# Fitting a nanobody to a Burkholderia multivorans bacteriophage protein

How does a binder cover a surface where charged and oily groups lie side by side? This site, on a bacteriophage protein from Burkholderia multivorans, is built mostly of strands that mix aromatic rings, methionine and proline with an arginine and several acids. Burying nonpolar surface generally helps binding, but each polar group stripped of water needs a new partner.

Target sequence, possibly one domain of the protein: MSLTPYMERPLNGGVQKLYRFENGFGASVVQHEFSYGGDTGQWELAVIRFDGDEWYLEYGTDITDDVIGRLDWDEVESLLSQISALQSA

Starting nanobody (VHH): QWQLVESGGGLVQAGGSLRLSCTASGFTSIPDYMGWYRQTAGNEREWVAFIDKGGSQTYADSVKGRFTISRDNAKNTVYLQMNSLKPEDTAVYYCAAFWEKKAIGRIYWGQGTPVTVSS

Backbone model:
Amino acid sequence: MSLTPYMERPLNGGVQKLYRFENGFGASVVQHEFSYGGDTGQWELAVIRFDGDEWYLEYGTDITDDVIGRLDWDEVESLLSQISALQSA
Amino acid sequence: QWQLVESGGGLVQAGGSLRLSCTASGFTSIPDYMGWYRQTAGNEREWVAFIDKGGSQTYADSVKGRFTISRDNAKNTVYLQMNSLKPEDTAVYYCAAFWEKKAIGRIYWGQGTPVTVSS
Repeated sequence: MSLTPYMERPLNGGVQKLYRFENGFGASVVQHEFSYGGDTGQWELAVIRFDGDEWYLEYGTDITDDVIGRLDWDEVESLLSQISALQSA
Repeated sequence: QWQLVESGGGLVQAGGSLRLSCTASGFTSIPDYMGWYRQTAGNEREWVAFIDKGGSQTYADSVKGRFTISRDNAKNTVYLQMNSLKPEDTAVYYCAAFWEKKAIGRIYWGQGTPVTVSS
């Protein structure tokens, strides 16, 4: 699985990475002073959905109905794999 | 009618340099973020770099140390200085703009400027 971000931008002294998958889902993965676990180098993930050049938060999947915080990178990669396997909308 | 207009692309020998520019016009405000993507035939657009209004920068691993992004907020323009160019950098380079919004996002694209790096 390629982990090349669709977008990586600076955010609140930290970073946000967006990932886009062929099934129309993706992920927002953040680490900054206000994210869960950001002060200890951990990541926070939300599921997103893409529609062309637009994306929005998606709370309706079995992966999460909110965000998942305090992730190490291996846990992020596992969740990215799960998101990439979701049934397309 | 908004526009993102790239310039500065062309043909260059490996090891050479180019500087890309992109000017935004027709938007109601300057973008919160400006950046660059690139695309080779048959592939998805690849993120290269982003810069916010304050000058904070991110770079793809493949270009770190060789490319520098900068912006001039007064001119509503973003630049990409590309040094130590390699044939693998050959692509159409697209300007990107993004405004921070809660719960939704959208990238706005320029028309693209071709860059060819010959060996």

All structures here are computed rather than measured, as is each verdict on whether a change strengthens binding, weakens it or leaves it alone. Numbering runs sequentially along each chain and follows no antibody scheme. Target residues are labelled as such, and all others belong to the binder. Each design is made from, and compared with, the best so far, called the working design.

## Design 1: I104R

I104 in CDR3 rests against target Y56. What happens when arginine takes its place?

Prediction: The design ranks better, and I104R is carried forward. R104 still lies against target Y56, so the contacts alone do not explain the gain. Its long stem may preserve the packing while its positive tip suits this acidic part of the target.

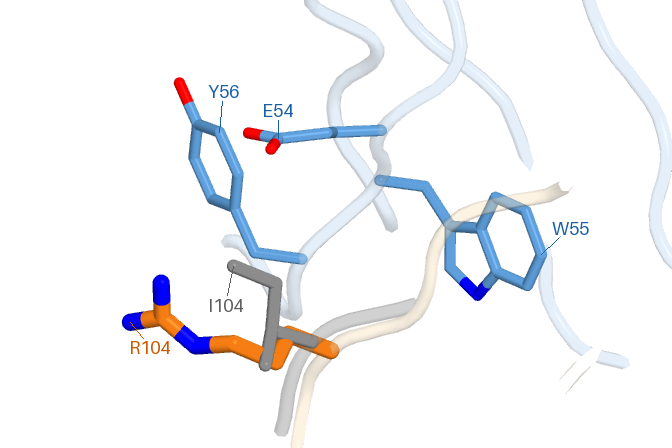
I104R beside target E54, W55 and Y56, with the old side chain in gray, the new one in orange and target residues in blue. In every panel, a dashed line is a polar contact in that particular model; the description keeps to bonds found in a majority of the models.

## Design 2: F98I

In the working design, the ring of F98 in CDR3 touches target R9 and W55. How does the smaller, branched isoleucine fare?

Prediction: The change is predicted to boost binding and joins the working design. I98 contacts target M7 and W55, and may fit this nonpolar pair better than a flat ring does. The gain comes despite lost hydrogen bonds from Y33 to target R9 and from A103 to target L57.

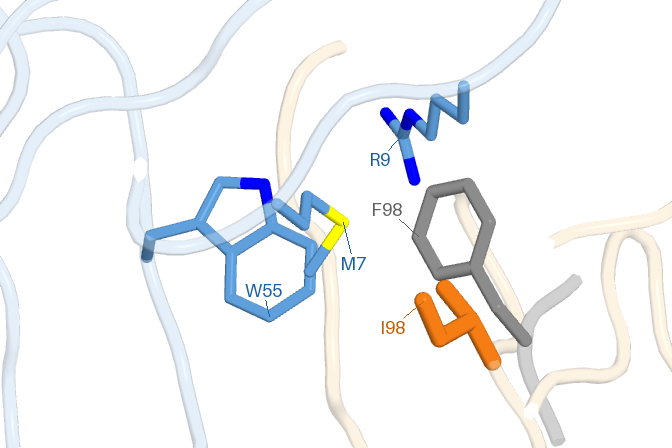
F98I with target M7, R9 and W55.

## Design 3: Q57A

Q57 in CDR2 only grazes target P10. Does trimming it to alanine matter?

Prediction: The ranking is about the same, and Q57 stays. Alanine is just as marginal a neighbor to target P10, suggesting that the amide contributes little.

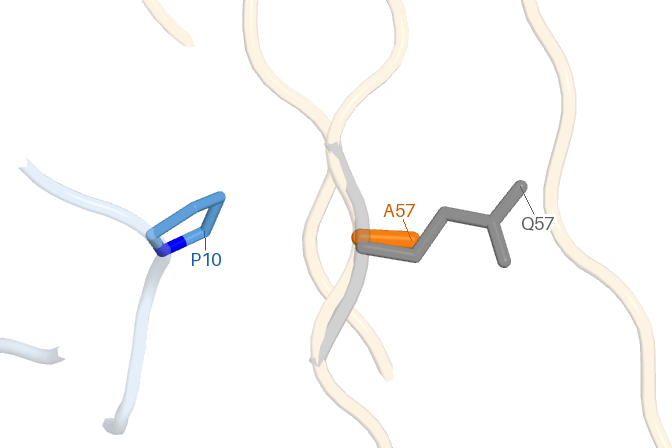
Q57A near target P10.

## Design 4: I107M

I107 in CDR3 sits against target D53 and W55, and its backbone hydrogen-bonds to that of target D53. What does flexible methionine do here?

Prediction: The two designs rank about level, so I107 remains. M107 keeps the backbone bond and touches target Y6 and W55, while R106 loses its salt bridge to target E54. These differences may offset one another.

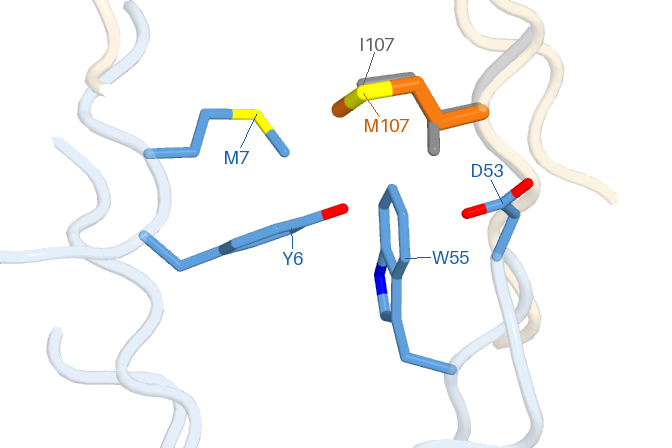
I107M among target Y6, M7, D53 and W55.

## Design 5: S56N

S56 in CDR2 leans on target P10. Is the larger asparagine better, worse or equivalent?

Prediction: Computed binding is essentially unchanged, and S56 is retained. N56 also meets target P10, and its amide apparently finds no new partner.

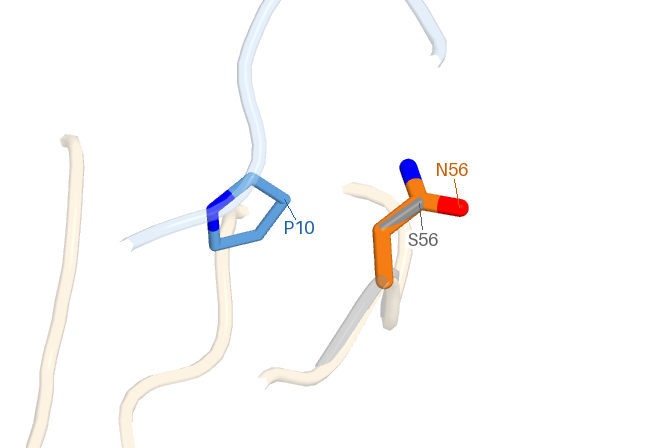
S56N beside target P10.

## Design 6: T58V and G105S

T58 in CDR2 lies along target E8, R9 and P10 and hydrogen-bonds to the backbone of target E8. G105 in CDR3 pairs backbone to backbone with target W55. What follows when they become valine and serine, respectively?

Prediction: The calculation favors the pair, and both enter the working design. V58 covers the same three residues but lacks the hydroxyl for the hydrogen bond. S105 keeps the backbone pairing and adds contact with target W55. Better packing is a plausible reason, though this comparison cannot credit either change alone.

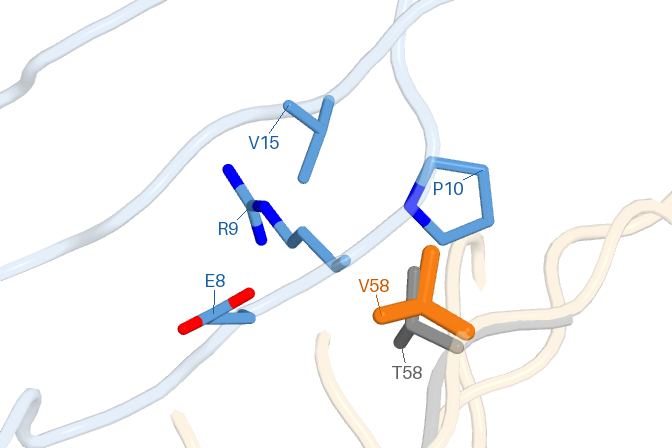
T58V with target E8, R9, P10 and V15.

## Design 7: E100D

E100 in CDR3 forms a salt bridge with target R9. What is the effect of shortening it to aspartate?

Prediction: The design ranks about the same, leaving E100 in place. D100 still pairs with target R9, so either acid seems long enough. A new salt bridge between R104 and target D51 brings no evident net gain.

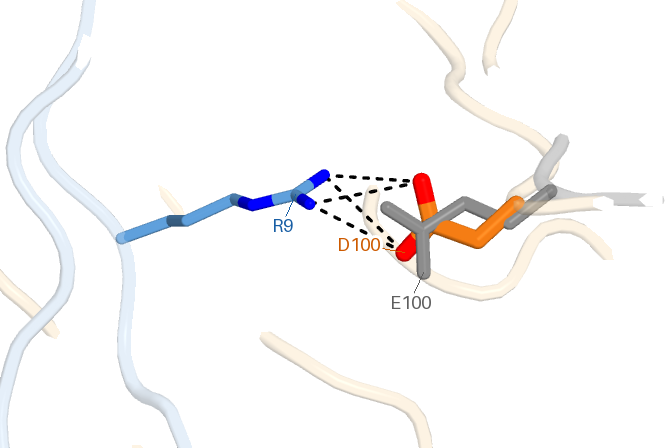
E100D beside target R9.

## Design 8: Q57A

With V58 now next door, Q57 still only brushes target P10. How does alanine fare in this setting?

Prediction: Again the ranking holds steady, and the change is not kept. A57 makes the same faint contact, as expected of a position at the rim of the interface.

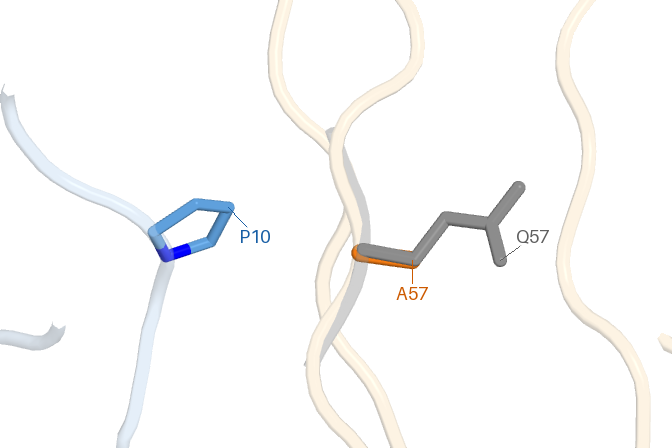
Q57A shown with target P10.

## Design 9: S105I

S105 both touches target W55 and hydrogen-bonds to its backbone. What comes of placing isoleucine beside that ring?

Prediction: This design is predicted to bind more weakly, so S105 stays. I105 keeps both interactions and R104 gains a salt bridge to target D51, so the contacts do not explain the loss. The space may be too tight for a bulky side chain.

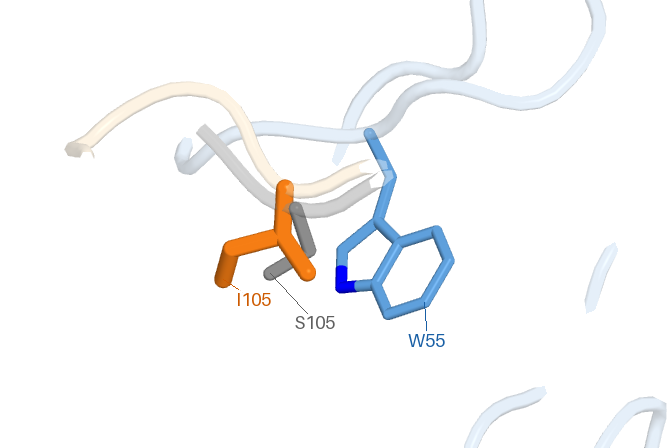
S105I beside target W55.

## Design 10: Y33A

Y33 in CDR1 covers target R9 and P10 and hydrogen-bonds to the backbone of that proline. What if it is cut back to alanine?

Prediction: The design ranks lower and is set aside. A33 scarcely reaches target R9 and loses both interactions with target P10, which probably accounts for the drop.

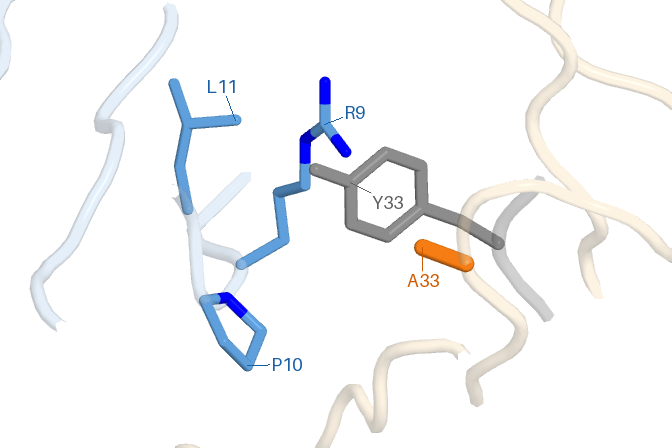
Y33A with target R9, P10 and L11.

## Design 11: I107Y

I107 contacts target D53 and W55, with a backbone hydrogen bond to the former. How does an aromatic tyrosine compare?

Prediction: It ranks far worse, and I107 is retained. Y107 keeps those interactions and also reaches target Y6 and M7, but I98 loses contact with target W55. The rigid ring may disturb neighboring packing in a way that pliable methionine does not. Touching more residues need not mean fitting better.

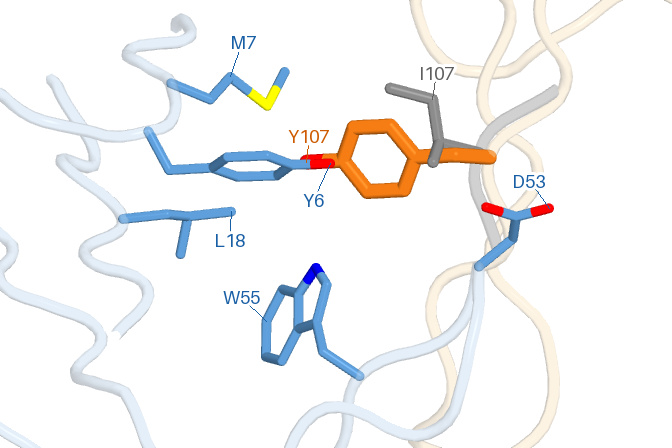
I107Y among target Y6, M7, L18, D53 and W55.

## Design 12: Y33Q

Y33 offers target R9 and P10 a broad surface, plus a hydrogen bond to the proline's backbone. What happens with glutamine, which can also donate hydrogen bonds?

Prediction: The change is predicted to diminish binding greatly, so Y33 stays. Q33 keeps the hydrogen bond and the contact with target R9 but no longer packs against target P10. Both replacements point to the value of the ring, though the contacts do not show why glutamine costs more than alanine.

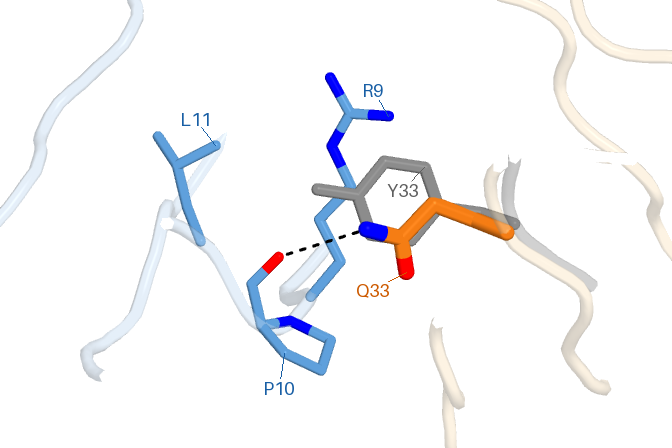
Y33Q with target R9, P10 and L11.

## Design 13: E100Q

E100 pairs its negative charge with target R9. How does glutamine, similar in size but neutral, perform?

Prediction: The calculation disfavors it, and E100 remains. Q100 loses the salt bridge and hardly meets target R9, while binder E44 ends up near the like-charged target E22. Since aspartate is tolerated, charge appears to matter more than length.

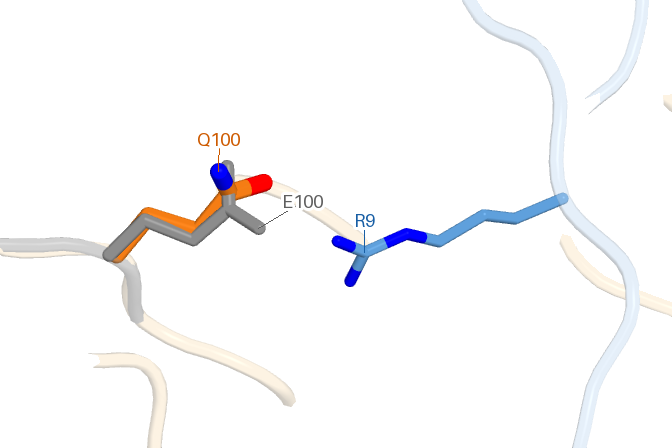
E100Q near target R9.

## Design 14: S56G

S56 rests on target P10. What does removing its side chain do?

Prediction: There is no appreciable shift in rank, and the working design stands. G56 makes only glancing contact with target P10. With serine, asparagine and glycine all comparable, this contact seems to count for little.

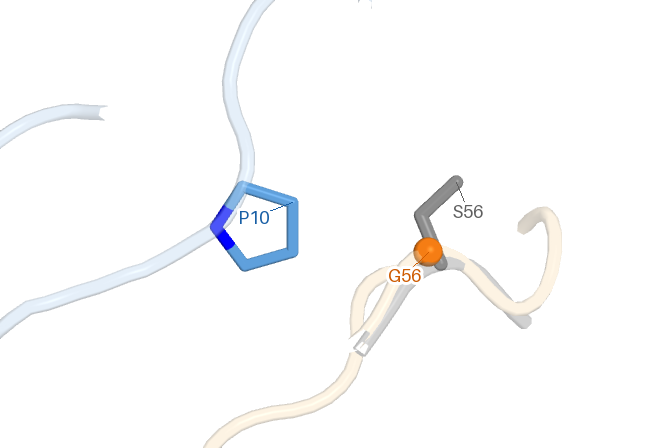
S56G near target P10.

## Design 15: S105G

S105 lies against target W55 and pairs with its backbone. What happens if it returns to glycine while V58 is kept?

Prediction: The design ranks far lower, so serine stays. G105 keeps the backbone bond, but neither it nor I98 now packs against target W55, and I107 trades packing against target D53 for target Y6 and M7. This reversal isolates serine's importance when V58 is present. A small side chain may settle CDR3 around the tryptophan without crowding it.

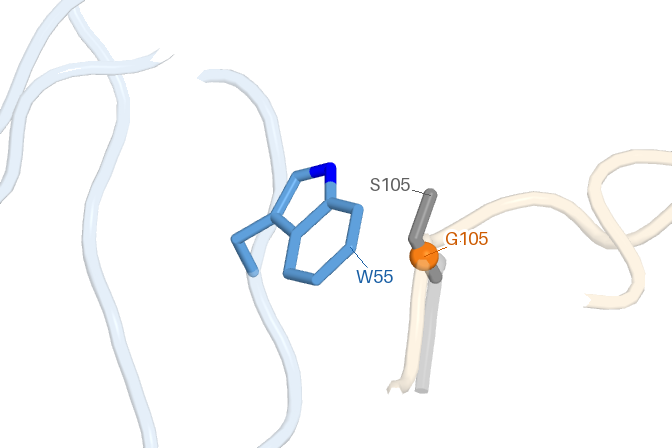
S105G beside target W55.

## Design 16: A103V

A103 in CDR3 only skims target W55, Y56 and L57. Does the bulkier valine make a difference?

Prediction: It ranks on a par with the working design and is not adopted. V103 remains at the fringe of the same residues, probably too distant to bury its extra carbons.

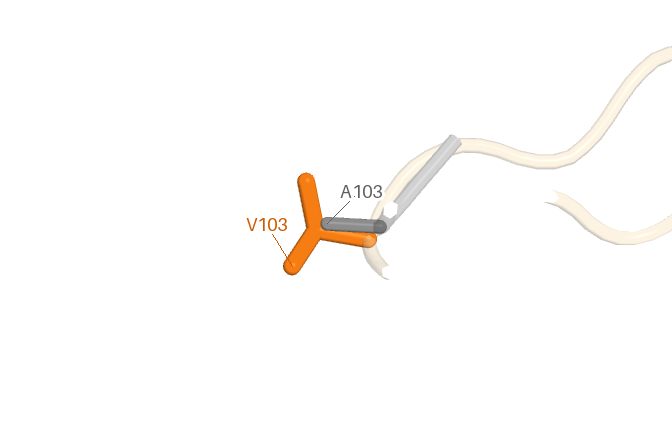
A103V, with no target residue close enough to be drawn.

## Design 17: S105M

S105 meets target W55 through packing and a backbone hydrogen bond. How does long, unbranched methionine fare?

Prediction: Binding is predicted to weaken, and S105 is kept. M105 preserves both interactions, but E100 loses its salt bridge to target R9. As with isoleucine, extra bulk may disturb how the loop sits.

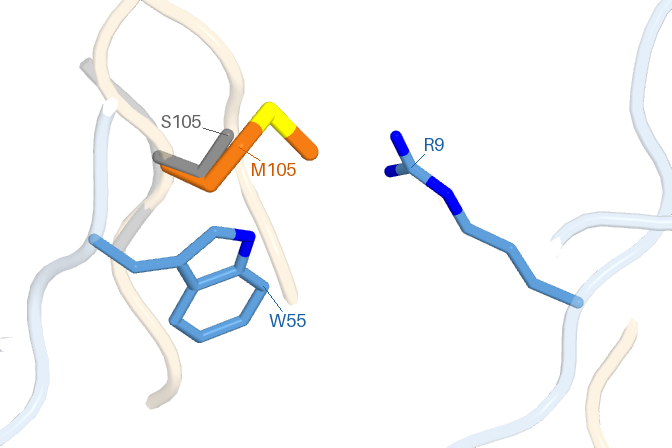
S105M with target R9 and W55.

## Design 18: F50R

F50 in CDR2 lays its ring against target M7 and R9. What does arginine do in this position?

Prediction: The change is strongly disfavored by the calculation, and F50 stays. The variant cannot be placed reliably on the target, so its contacts are unknown. A likely reason for the drop is that it removes a nonpolar partner for target M7 and brings positive charge close to target R9.

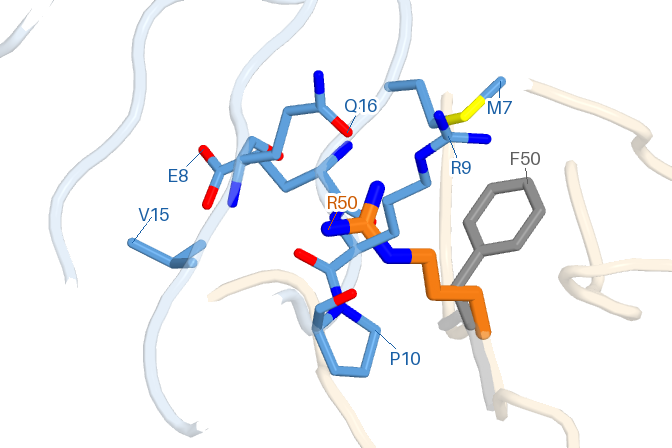
F50R, laid onto the earlier design's pose, with target M7, E8, R9, P10, V15 and Q16.

## The final design

The best overall is design 6, which carries T58V, F98I, I104R and G105S. It ranks far better than the starting nanobody, and its interface is predicted with confidence.

Final sequence: QWQLVESGGGLVQAGGSLRLSCTASGFTSIPDYMGWYRQTAGNEREWVAFIDKGGSQVYADSVKGRFTISRDNAKNTVYLQMNSLKPEDTAVYYCAAIWEKKARSRIYWGQGTPVTVSS

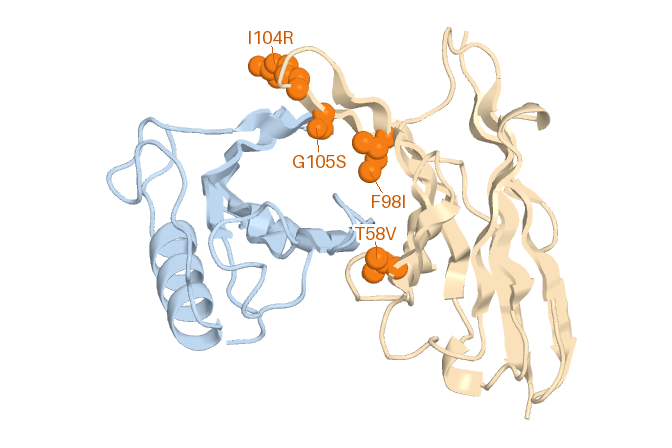
The whole final complex, with the target in pale blue, the binder in pale orange and the side chains that differ from the start as orange spheres.

## What this target wants from a binder

Along target M7 to P10, the predictions favor aromatic cover and a matching charge: tyrosine at binder position 33, phenylalanine at 50 and either acid at 100 to pair with target R9. V58 lies along the same stretch. In the unvaried framework, W47 touches target M7 and E8, and Y37 hydrogen-bonds to the backbone of target Y6.

Around target W55, they favor closely matched size: isoleucine at 98, serine at 105, and isoleucine or methionine at 107. The backbones of 105 and 107 pair with target W55 and D53, and W109 also hydrogen-bonds to target D53. Arginine is preferred to isoleucine at 104, where in the final model it rests on target Y56 and joins R106 in forming salt bridges to target E54.

The predictions argue against replacing the ring at 33, putting arginine at 50, neutralizing 100, using glycine or a bulky residue at 105, and placing tyrosine at 107. Positions 56, 57 and 103 tolerate the changes tried but show no predicted gain from them.